Designing an antibody Fv against an HxlR-family regulator

This site posed two chemical problems at once. A binder had to cover a patch of aromatic and aliphatic side chains while also meeting a polar surface where positive and negative charges lay close together. The target was a bacterial transcriptional regulator of the HxlR family, and the binder was an antibody Fv. All structures and binding effects described here were computed, and none was measured.

Target sequence: MEKYRSRCAINLAVEVFGDKWSLIIIRDMMFGGKRHFRELLQSDEKISSNILTDRLNMLEREGVISKDSDPEHKQKIIYRLTQKGIDLLPIIIQAVIWSFKYMPFDPEVNRHAKMIVEGGPEVLETVMQQLRKEHLKN

Starting design: VH: EVQLVESGGGLVQPGGSLRLSCAASGLTLLIPPMSWVRQAPGKGLEWVSVFTIFEPPQNADSVKGRFTISRDNSKNTLYLQMNSLRAEDTAVYYCARLRSLGRLDVWGQGTTVTVSS VL: DIQMTQSPSSLSASVGDRVTITCRASQSDGDTLNWYQQKPGKAPKLLIYADDTLQSGVPSRFSGSGSGTDFTLTISSLQPEDFAIYYCQESNLSTYVTTFGPGTKVDIK

Predicted starting complex, target first:
Amino acid sequence: MEKYRSRCAINLAVEVFGDKWSLIIIRDMMFGGKRHFRELLQSDEKISSNILTDRLNMLEREGVISKDSDPEHKQKIIYRLTQKGIDLLPIIIQAVIWSFKYMPFDPEVNRHAKMIVEGGPEVLETVMQQLRKEHLKN
Amino acid sequence: EVQLVESGGGLVQPGGSLRLSCAASGLTLLIPPMSWVRQAPGKGLEWVSVFTIFEPPQNADSVKGRFTISRDNSKNTLYLQMNSLRAEDTAVYYCARLRSLGRLDVWGQGTTVTVSS
Amino acid sequence: DIQMTQSPSSLSASVGDRVTITCRASQSDGDTLNWYQQKPGKAPKLLIYADDTLQSGVPSRFSGSGSGTDFTLTISSLQPEDFAIYYCQESNLSTYVTTFGPGTKVDIK
Repeated sequence: MEKYRSRCAINLAVEVFGDKWSLIIIRDMMFGGKRHFRELLQSDEKISSNILTDRLNMLEREGVISKDSDPEHKQKIIYRLTQKGIDLLPIIIQAVIWSFKYMPFDPEVNRHAKMIVEGGPEVLETVMQQLRKEHLKN
Repeated sequence: EVQLVESGGGLVQPGGSLRLSCAASGLTLLIPPMSWVRQAPGKGLEWVSVFTIFEPPQNADSVKGRFTISRDNSKNTLYLQMNSLRAEDTAVYYCARLRSLGRLDVWGQGTTVTVSS
Repeated sequence: DIQMTQSPSSLSASVGDRVTITCRASQSDGDTLNWYQQKPGKAPKLLIYADDTLQSGVPSRFSGSGSGTDFTLTISSLQPEDFAIYYCQESNLSTYVTTFGPGTKVDIK
């Protein structure tokens, strides 16, 4: 049985983050500082607990996130981005650029995202380094 | 090590304006949620404002319409613009980093604002 | 808006005493509760987050408990450096709107 529908690089990416929820979860971990199921459940897009559970399990299986579990306290399960997950940041930035060009974005909601985008490669690398510091174990 | 240093406090008359700064070291302010918290003389802690990247800023009702949180990425500095100041705004103002589960784990030393005739 | 109360507003205790401080929230909507210590002229310091999790570097004599609307900070054996004001705090996990309790002062008897 094939794990992926095809080995096309576009399809491989789509199978990991081509749904409506996976990049929203990653956004909230990168920019919202969210690490726990309770926090991730509070997305503006109103993800259900069943969908969140399924997506977190898939993202962990794909090596995008990792978790440390506390079997006595579910809210103490901590999710972190891996290096593979952090490498999604440039993709997310390009999605934001596309949305700024074609979509009815809210300028107030996005003013600080615009500053990251306009900061170019140097700002992007600074954000990448901070994500590594916050998420990767030393 | 992450450090936050507030500045810009001082004496100002009612109706005046003041801009507080929070300079960070050991942390880029591009990502983390950040908060301003104040403490009037002899009183408890009062949350003032929170900044996040992809959400509208949130302000306490007591300062809504008068205070604006913002950030200058080139200086790695968070700001609190305070307009239409009142005597009850007299306080020590702290900036703090907000982490998962709503905890404020790093605080600056505070800067003092006195609003007095 | 969530209203927070703390009890007692102040207490006097001796070194070695067990001290209990309570915090009550007006609503129970799954938000977590955090505890801070503040010494005179200093910024607050995080002690406990997520109701009962000890912040790194905080002595094990501090513990948190509770759920729903009622929460407790306990100092099992009070030390001279523990004389301070203690605040509870909650945040809305969607908006990060934050509320502090009024504080509990712990003095040397």

Binder residues carry H: for the heavy chain or L: for the light chain, and target residues have no prefix. Numbering runs sequentially along each chain.

In the starting design, H:Leu30 and H:Ile31 of CDR-H1 rested against Val127, while H:Ile53 and H:Phe54 of CDR-H2 covered Phe31. CDR-H3 met Arg35, His36 and Glu39, and the light chain reached Arg38, Gln42 and Lys76. Each step was built on and compared with the current lead, initially this design.

Step 1 combined H:S100K with L:G30W, and predicted binding was greatly reduced. H:Ser100 in CDR-H3 had lain against Arg35, and L:Gly30 in CDR-L1 had made a backbone hydrogen bond to Arg38. The variant could not be placed reliably on the target, so charge repulsion from lysine and crowding by tryptophan remained only possible explanations.

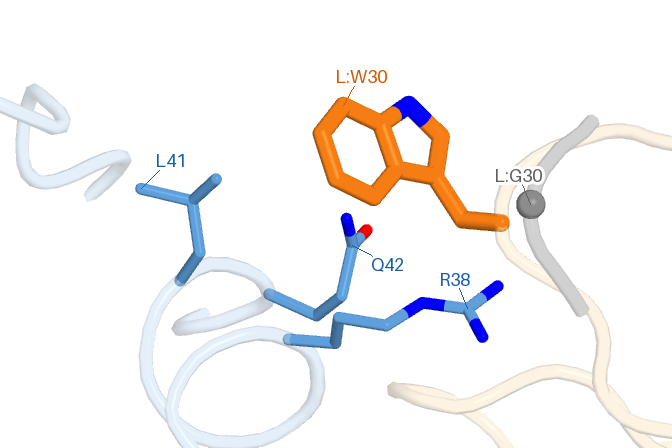
L:G30W is overlaid on the earlier design's pose near Arg38, Leu41 and Gln42, with the old residue gray, the new side chain orange and the target residues blue. Each close-up shows one of several predicted models, with close polar atoms joined by dashes; a bond that most other predictions lack is treated as absent in the text.

In step 2, H:G26I, H:F51A and H:S100R together ranked far lower. The original residues had supplied a backbone hydrogen bond to Lys133, packing against His112 and contact with Arg35, respectively. No dependable structure emerged. Losing an aromatic ring or bringing two arginines together could each have been costly.

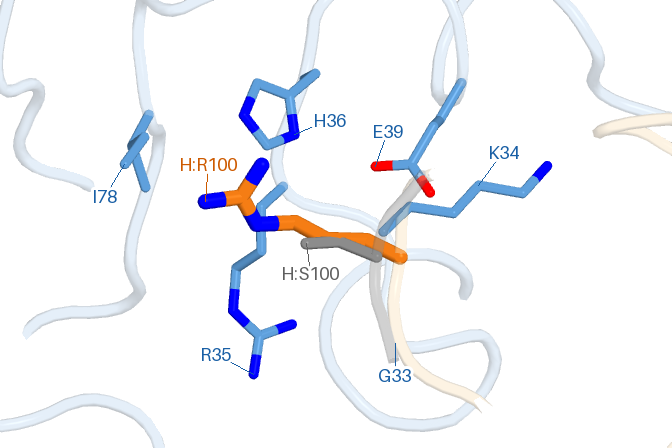
H:S100R is superimposed on the earlier pose beside Lys34, Arg35, His36 and Glu39.

Step 3 paired H:G26S with H:S100T and was computed to be strongly unfavorable. These small substitutions affected the residues that had met Lys133 and Arg35, and they left the binding mode uncertain. CDR-H1 may have needed glycine's backbone freedom, or threonine's extra methyl group may have fitted poorly in CDR-H3.

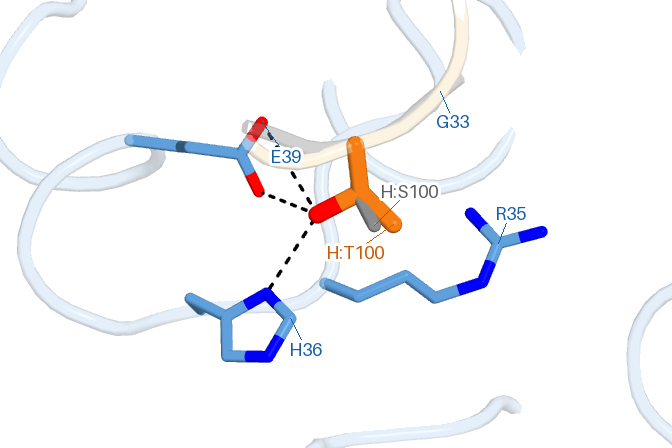
H:S100T is shown with Gly33, Arg35, His36 and Glu39.

With H:I53R and L:G30Y in step 4, the design ranked far below the current lead. H:Ile53 had rested on Phe31 and His112, a plausibly poor setting for a charged group, and tyrosine added bulk where glycine's backbone had bonded to Arg38. The modelled complex was too uncertain to support either explanation.

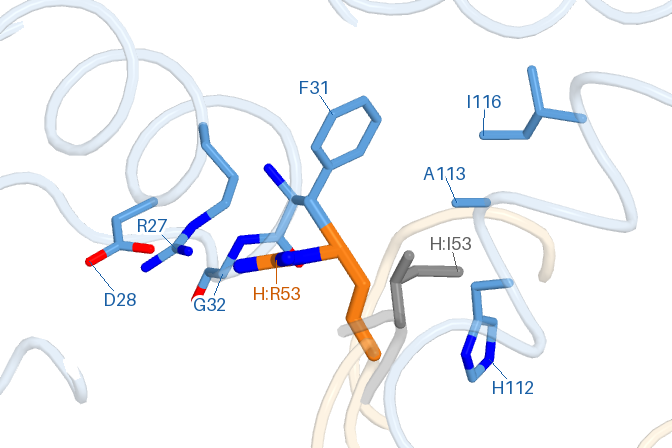
H:I53R appears among target residues including Phe31, His112, Ala113 and Ile116.

Step 5 introduced H:L30F, H:F54W and L:L93V, which sharply reduced predicted binding. H:Leu30 had touched Val123, Thr126 and Val127; H:Phe54 had met Arg27, Phe31 and Ala113; and L:Leu93 had leaned on Arg38. New contacts could not be assigned with confidence. All three positions stayed hydrophobic, which suggested that size and shape mattered too.

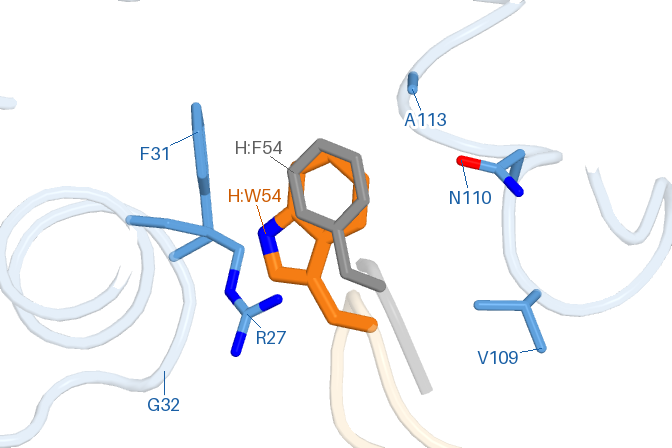
H:F54W is drawn near Arg27, Phe31, Val109 and Ala113.

The step 6 pair, H:S100D and H:L101N, ranked much lower. Next to the serine's contact with Arg35, H:Leu101 had packed against His36 and Glu39 and made a backbone hydrogen bond to the latter. Aspartate might seem a natural partner for Arg35, but there was no trustworthy pose to show such a pairing. Losing leucine's nonpolar surface may have outweighed any attraction.

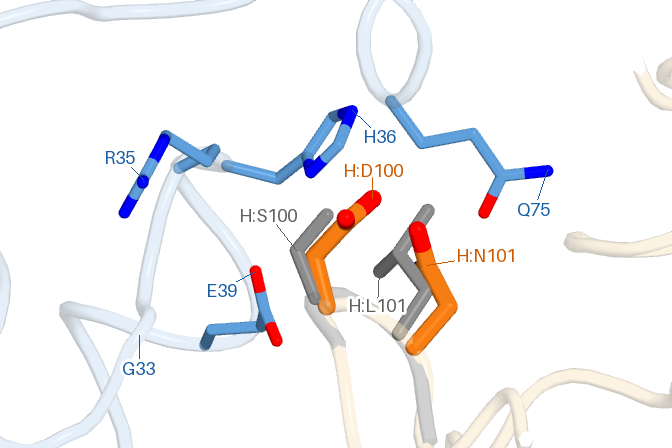
H:S100D and H:L101N are laid onto the earlier pose beside Arg35, His36 and Glu39.

Step 7 combined H:T52V with L:S94K, and predicted binding was greatly improved. In CDR-H2, H:Thr52 had grazed His112, whereas the similarly shaped but nonpolar valine lightly touched Phe31 and Gly32. In CDR-L3, serine's hydrogen bond to the Gln42 backbone gave way to lysine packing against that residue. Elsewhere, H:Thr28 gained a backbone hydrogen bond to Gln130 and H:Pro57 met Glu108, while H:Phe54 lost contact with Arg27. These scattered changes suggested that the Fv had settled differently, although neither substitution could be credited alone. Both were carried forward in the current lead.

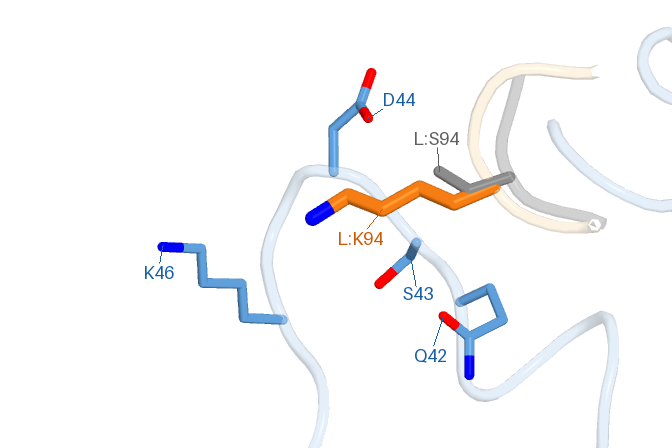
L:S94K is shown alongside Gln42, Ser43, Asp44 and Lys46.

H:I31K and H:L101Y, made in step 8, were computed to be highly unfavorable. H:Ile31 had nestled among Phe31, Val127, Gln130 and Leu131. Lysine kept most of that packing, lost Gln130, and added a salt bridge to Glu134 along with packing and a hydrogen bond at Met30. Tyrosine retained the His36 contact and the backbone bond to Glu39 but no longer packed against Glu39. The new polar bonds may not have repaid the cost of stripping water from a charge in nonpolar surroundings.

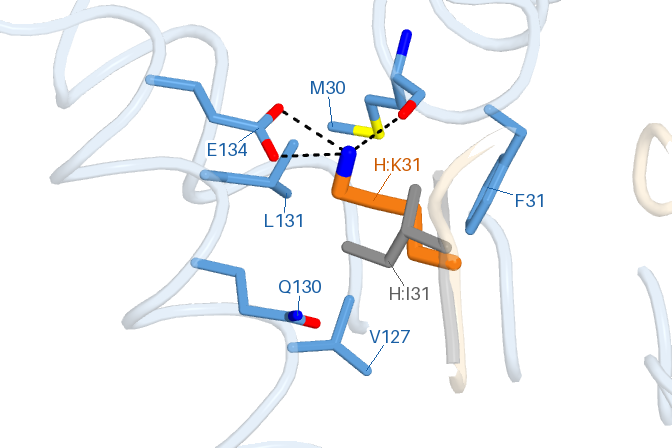
H:I31K is surrounded by Met30, Phe31, Val127, Gln130, Leu131 and Glu134.

Step 9 brought in H:I53S and H:S100F and ranked far lower. In the current lead, H:Ile53 contacted Phe31, His112, Ala113 and Ile116, but serine reached only Phe31. Phenylalanine kept the Arg35 contact and extended to Ile78. Elsewhere, hydrogen bonds were gained by the light chain and lost by the heavy chain, and H:Arg99 approached the like-charged Arg35. Uncovering the hydrophobic patch was a likely contributor.

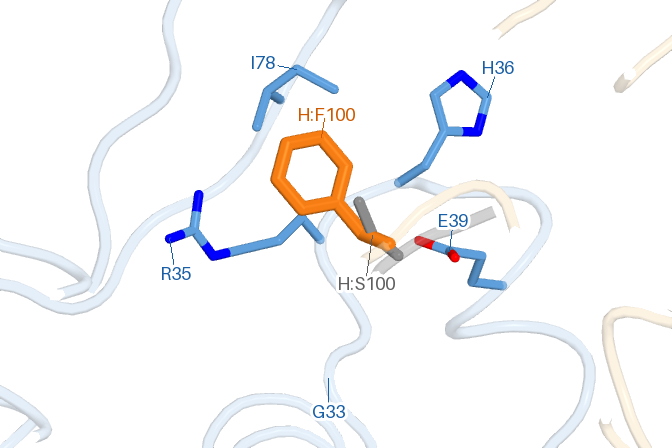
H:S100F is pictured with Arg35, His36, Glu39 and Ile78.

After H:L27A, H:T28S and H:I53L in step 10, predicted binding was essentially unchanged. H:Leu27 and its replacement both only skimmed the target. Serine preserved threonine's backbone bond to Gln130 and packed there instead of against Thr126, while leucine covered the same residues as H:Ile53. The conserved packing was consistent with the level result, and a new salt bridge from H:Arg99 to Glu134 brought no net gain. The substitutions were not kept.

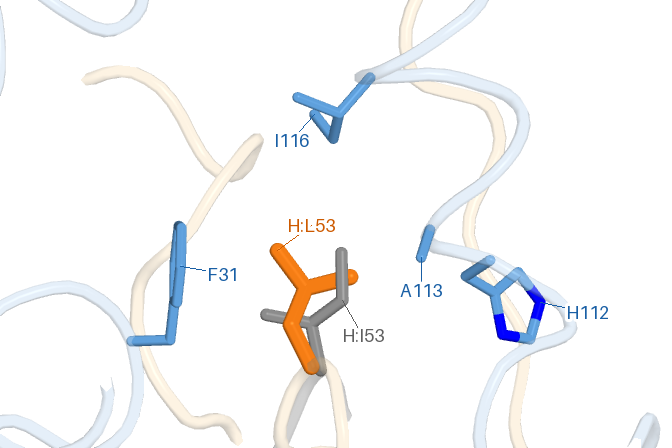
H:I53L is shown with Phe31, His112, Ala113 and Ile116.

Step 11, comprising H:L27M, H:V52L and L:T53S, was computed to be unfavorable. Methionine remained peripheral near Gln130, and H:Leu52 brushed His112 rather than Phe31 and Gly32. In CDR-L2, serine still hydrogen-bonded to His73 but lacked threonine's packing against it. H:Ile53 also lost Ala113 and Ile116, so its enlarged neighbor may have shifted CDR-H2 on the hydrophobic patch.

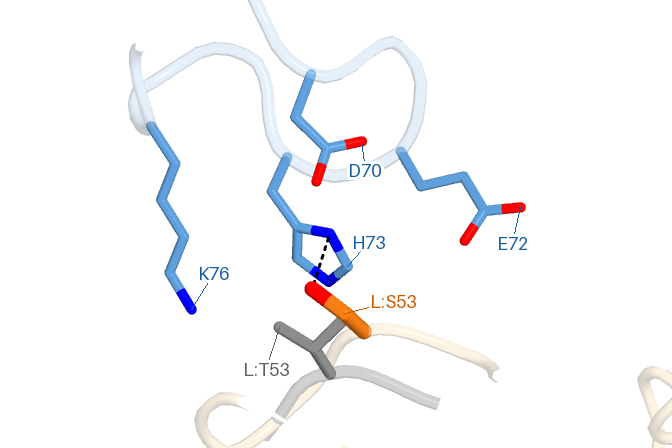
L:T53S appears beside Asp70, Glu72, His73 and Lys76.

H:R99N and L:L93T followed in step 12 and greatly reduced predicted binding. H:Arg99 in CDR-H3 had only just reached Gly33, and asparagine made no lasting contact. In CDR-L3, leucine's packing against Arg38 was exchanged for threonine's against Gln42. Leaving Arg38 less covered may have mattered, but these modest changes did not explain the size of the drop.

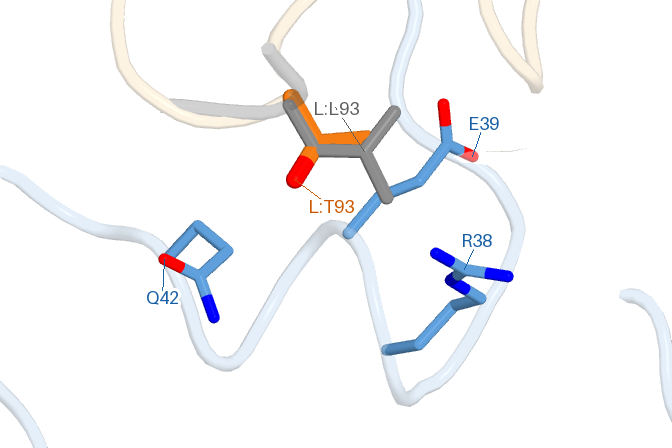
L:L93T is drawn with Arg38, Glu39 and Gln42.

Step 13 joined H:I53L to H:R99K and ranked about level with the current lead, which was retained. Leucine held on to Phe31, His112 and Ile116, though not Ala113. Lysine preserved the positive charge while losing arginine's faint contact with Gly33. Leucine again appeared to be an acceptable stand-in for H:Ile53.

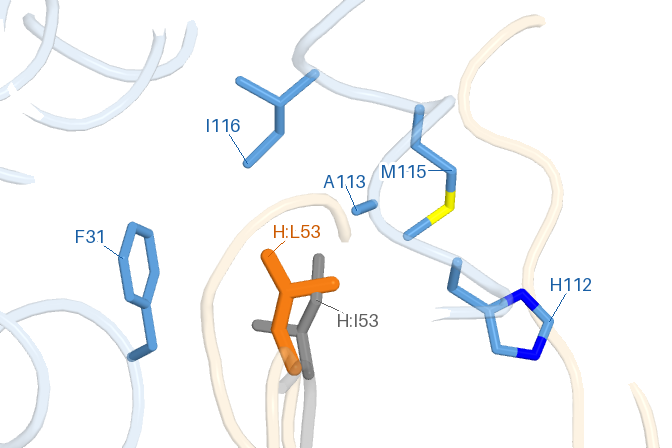
H:I53L is seen among Phe31, His112, Ala113, Met115 and Ile116.

In step 14, H:E55Q, L:T32V and L:D51E together ranked higher. H:Glu55 in CDR-H2 had sat near two other acids, Asp28 and Asp44. Neutral glutamine removed that like-charge pairing, and its backbone hydrogen-bonded to the backbone of Val109. In CDR-L2, L:Asp51 had made no persistent contact, whereas glutamate, one methylene longer, formed a salt bridge with Arg38. L:Val32 in CDR-L1 packed against Arg38 as threonine had.

Elsewhere, L:Leu93 gained a backbone bond to Lys34 and contact with Gln42, and L:Tyr96 bonded to the Gly32 backbone. Better charge matching was a plausible reason for the gain, though the individual effects were not separated. All three substitutions passed into the current lead.

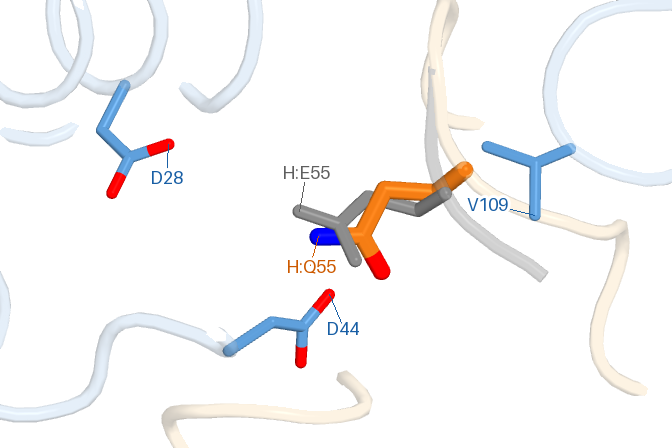
H:E55Q is shown with Asp28, Asp44 and Val109.

Step 15 made H:T28L, H:L101E and L:V97E, and predicted binding was reduced. H:Leu28 kept the Thr126 contact and the backbone bond to Gln130 but packed against Val127 in place of Gln130. H:Glu101 retained leucine's contacts and added a hydrogen bond to His36 and a salt bridge to Arg38, yet its charge lay close to Glu39. Neither L:Val97 nor its replacement engaged the target steadily. Repulsion from Glu39 may have offset the new bonds, as may the loss of contacts between H:Ile31 and Leu131 and between L:Asp31 and Arg38.

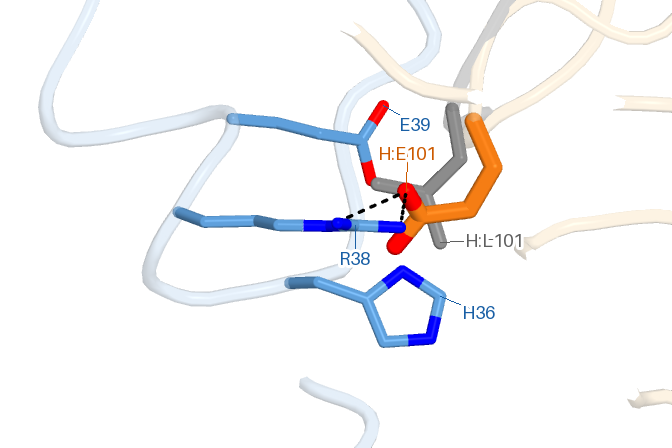
H:L101E is pictured beside His36, Arg38 and Glu39.

The best design overall came from step 14 and carried H:T52V, H:E55Q, L:T32V, L:D51E and L:S94K. It ranked far higher than the starting design, and its interface was predicted with confidence.

Final design: VH: EVQLVESGGGLVQPGGSLRLSCAASGLTLLIPPMSWVRQAPGKGLEWVSVFVIFQPPQNADSVKGRFTISRDNSKNTLYLQMNSLRAEDTAVYYCARLRSLGRLDVWGQGTTVTVSS VL: DIQMTQSPSSLSASVGDRVTITCRASQSDGDVLNWYQQKPGKAPKLLIYAEDTLQSGVPSRFSGSGSGTDFTLTISSLQPEDFAIYYCQESNLKTYVTTFGPGTKVDIK

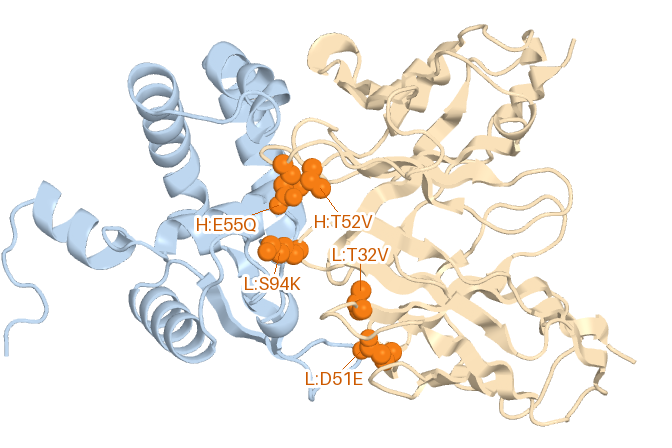
The whole final complex is shown with the target pale blue, the binder pale orange and the side chains that differ from the start as orange spheres.

On the nonpolar side of the site, the predictions favored closely fitting hydrophobic residues: H:Ile31 against Phe31, Val127 and Leu131; isoleucine or leucine at H:53 against Phe31, His112 and Ile116; and H:Phe54 against Phe31, Val96 and Ala113. Beside these they favored a compact valine at H:52 and a neutral side chain at H:55. On the polar side, they favored keeping H:Ser100 at Arg35 and H:Leu101 over His36 and Glu39. Arg38 was best met by L:Val32 and L:Leu93 for packing and L:Glu51 for charge, with L:Asp52 pairing with Lys76 and the long L:Lys94 side chain lying along Gln42 to Asp44.

Because substitutions were always made in groups, the cautions for single positions remained inferences. The predictions disfavored designs that replaced H:Ser100 or H:Gly26, put a large ring at L:30, or placed polar or charged groups at H:31, H:53 or H:101, even when a salt bridge resulted. They favored preserving the hydrophobic contacts and matching charges around them.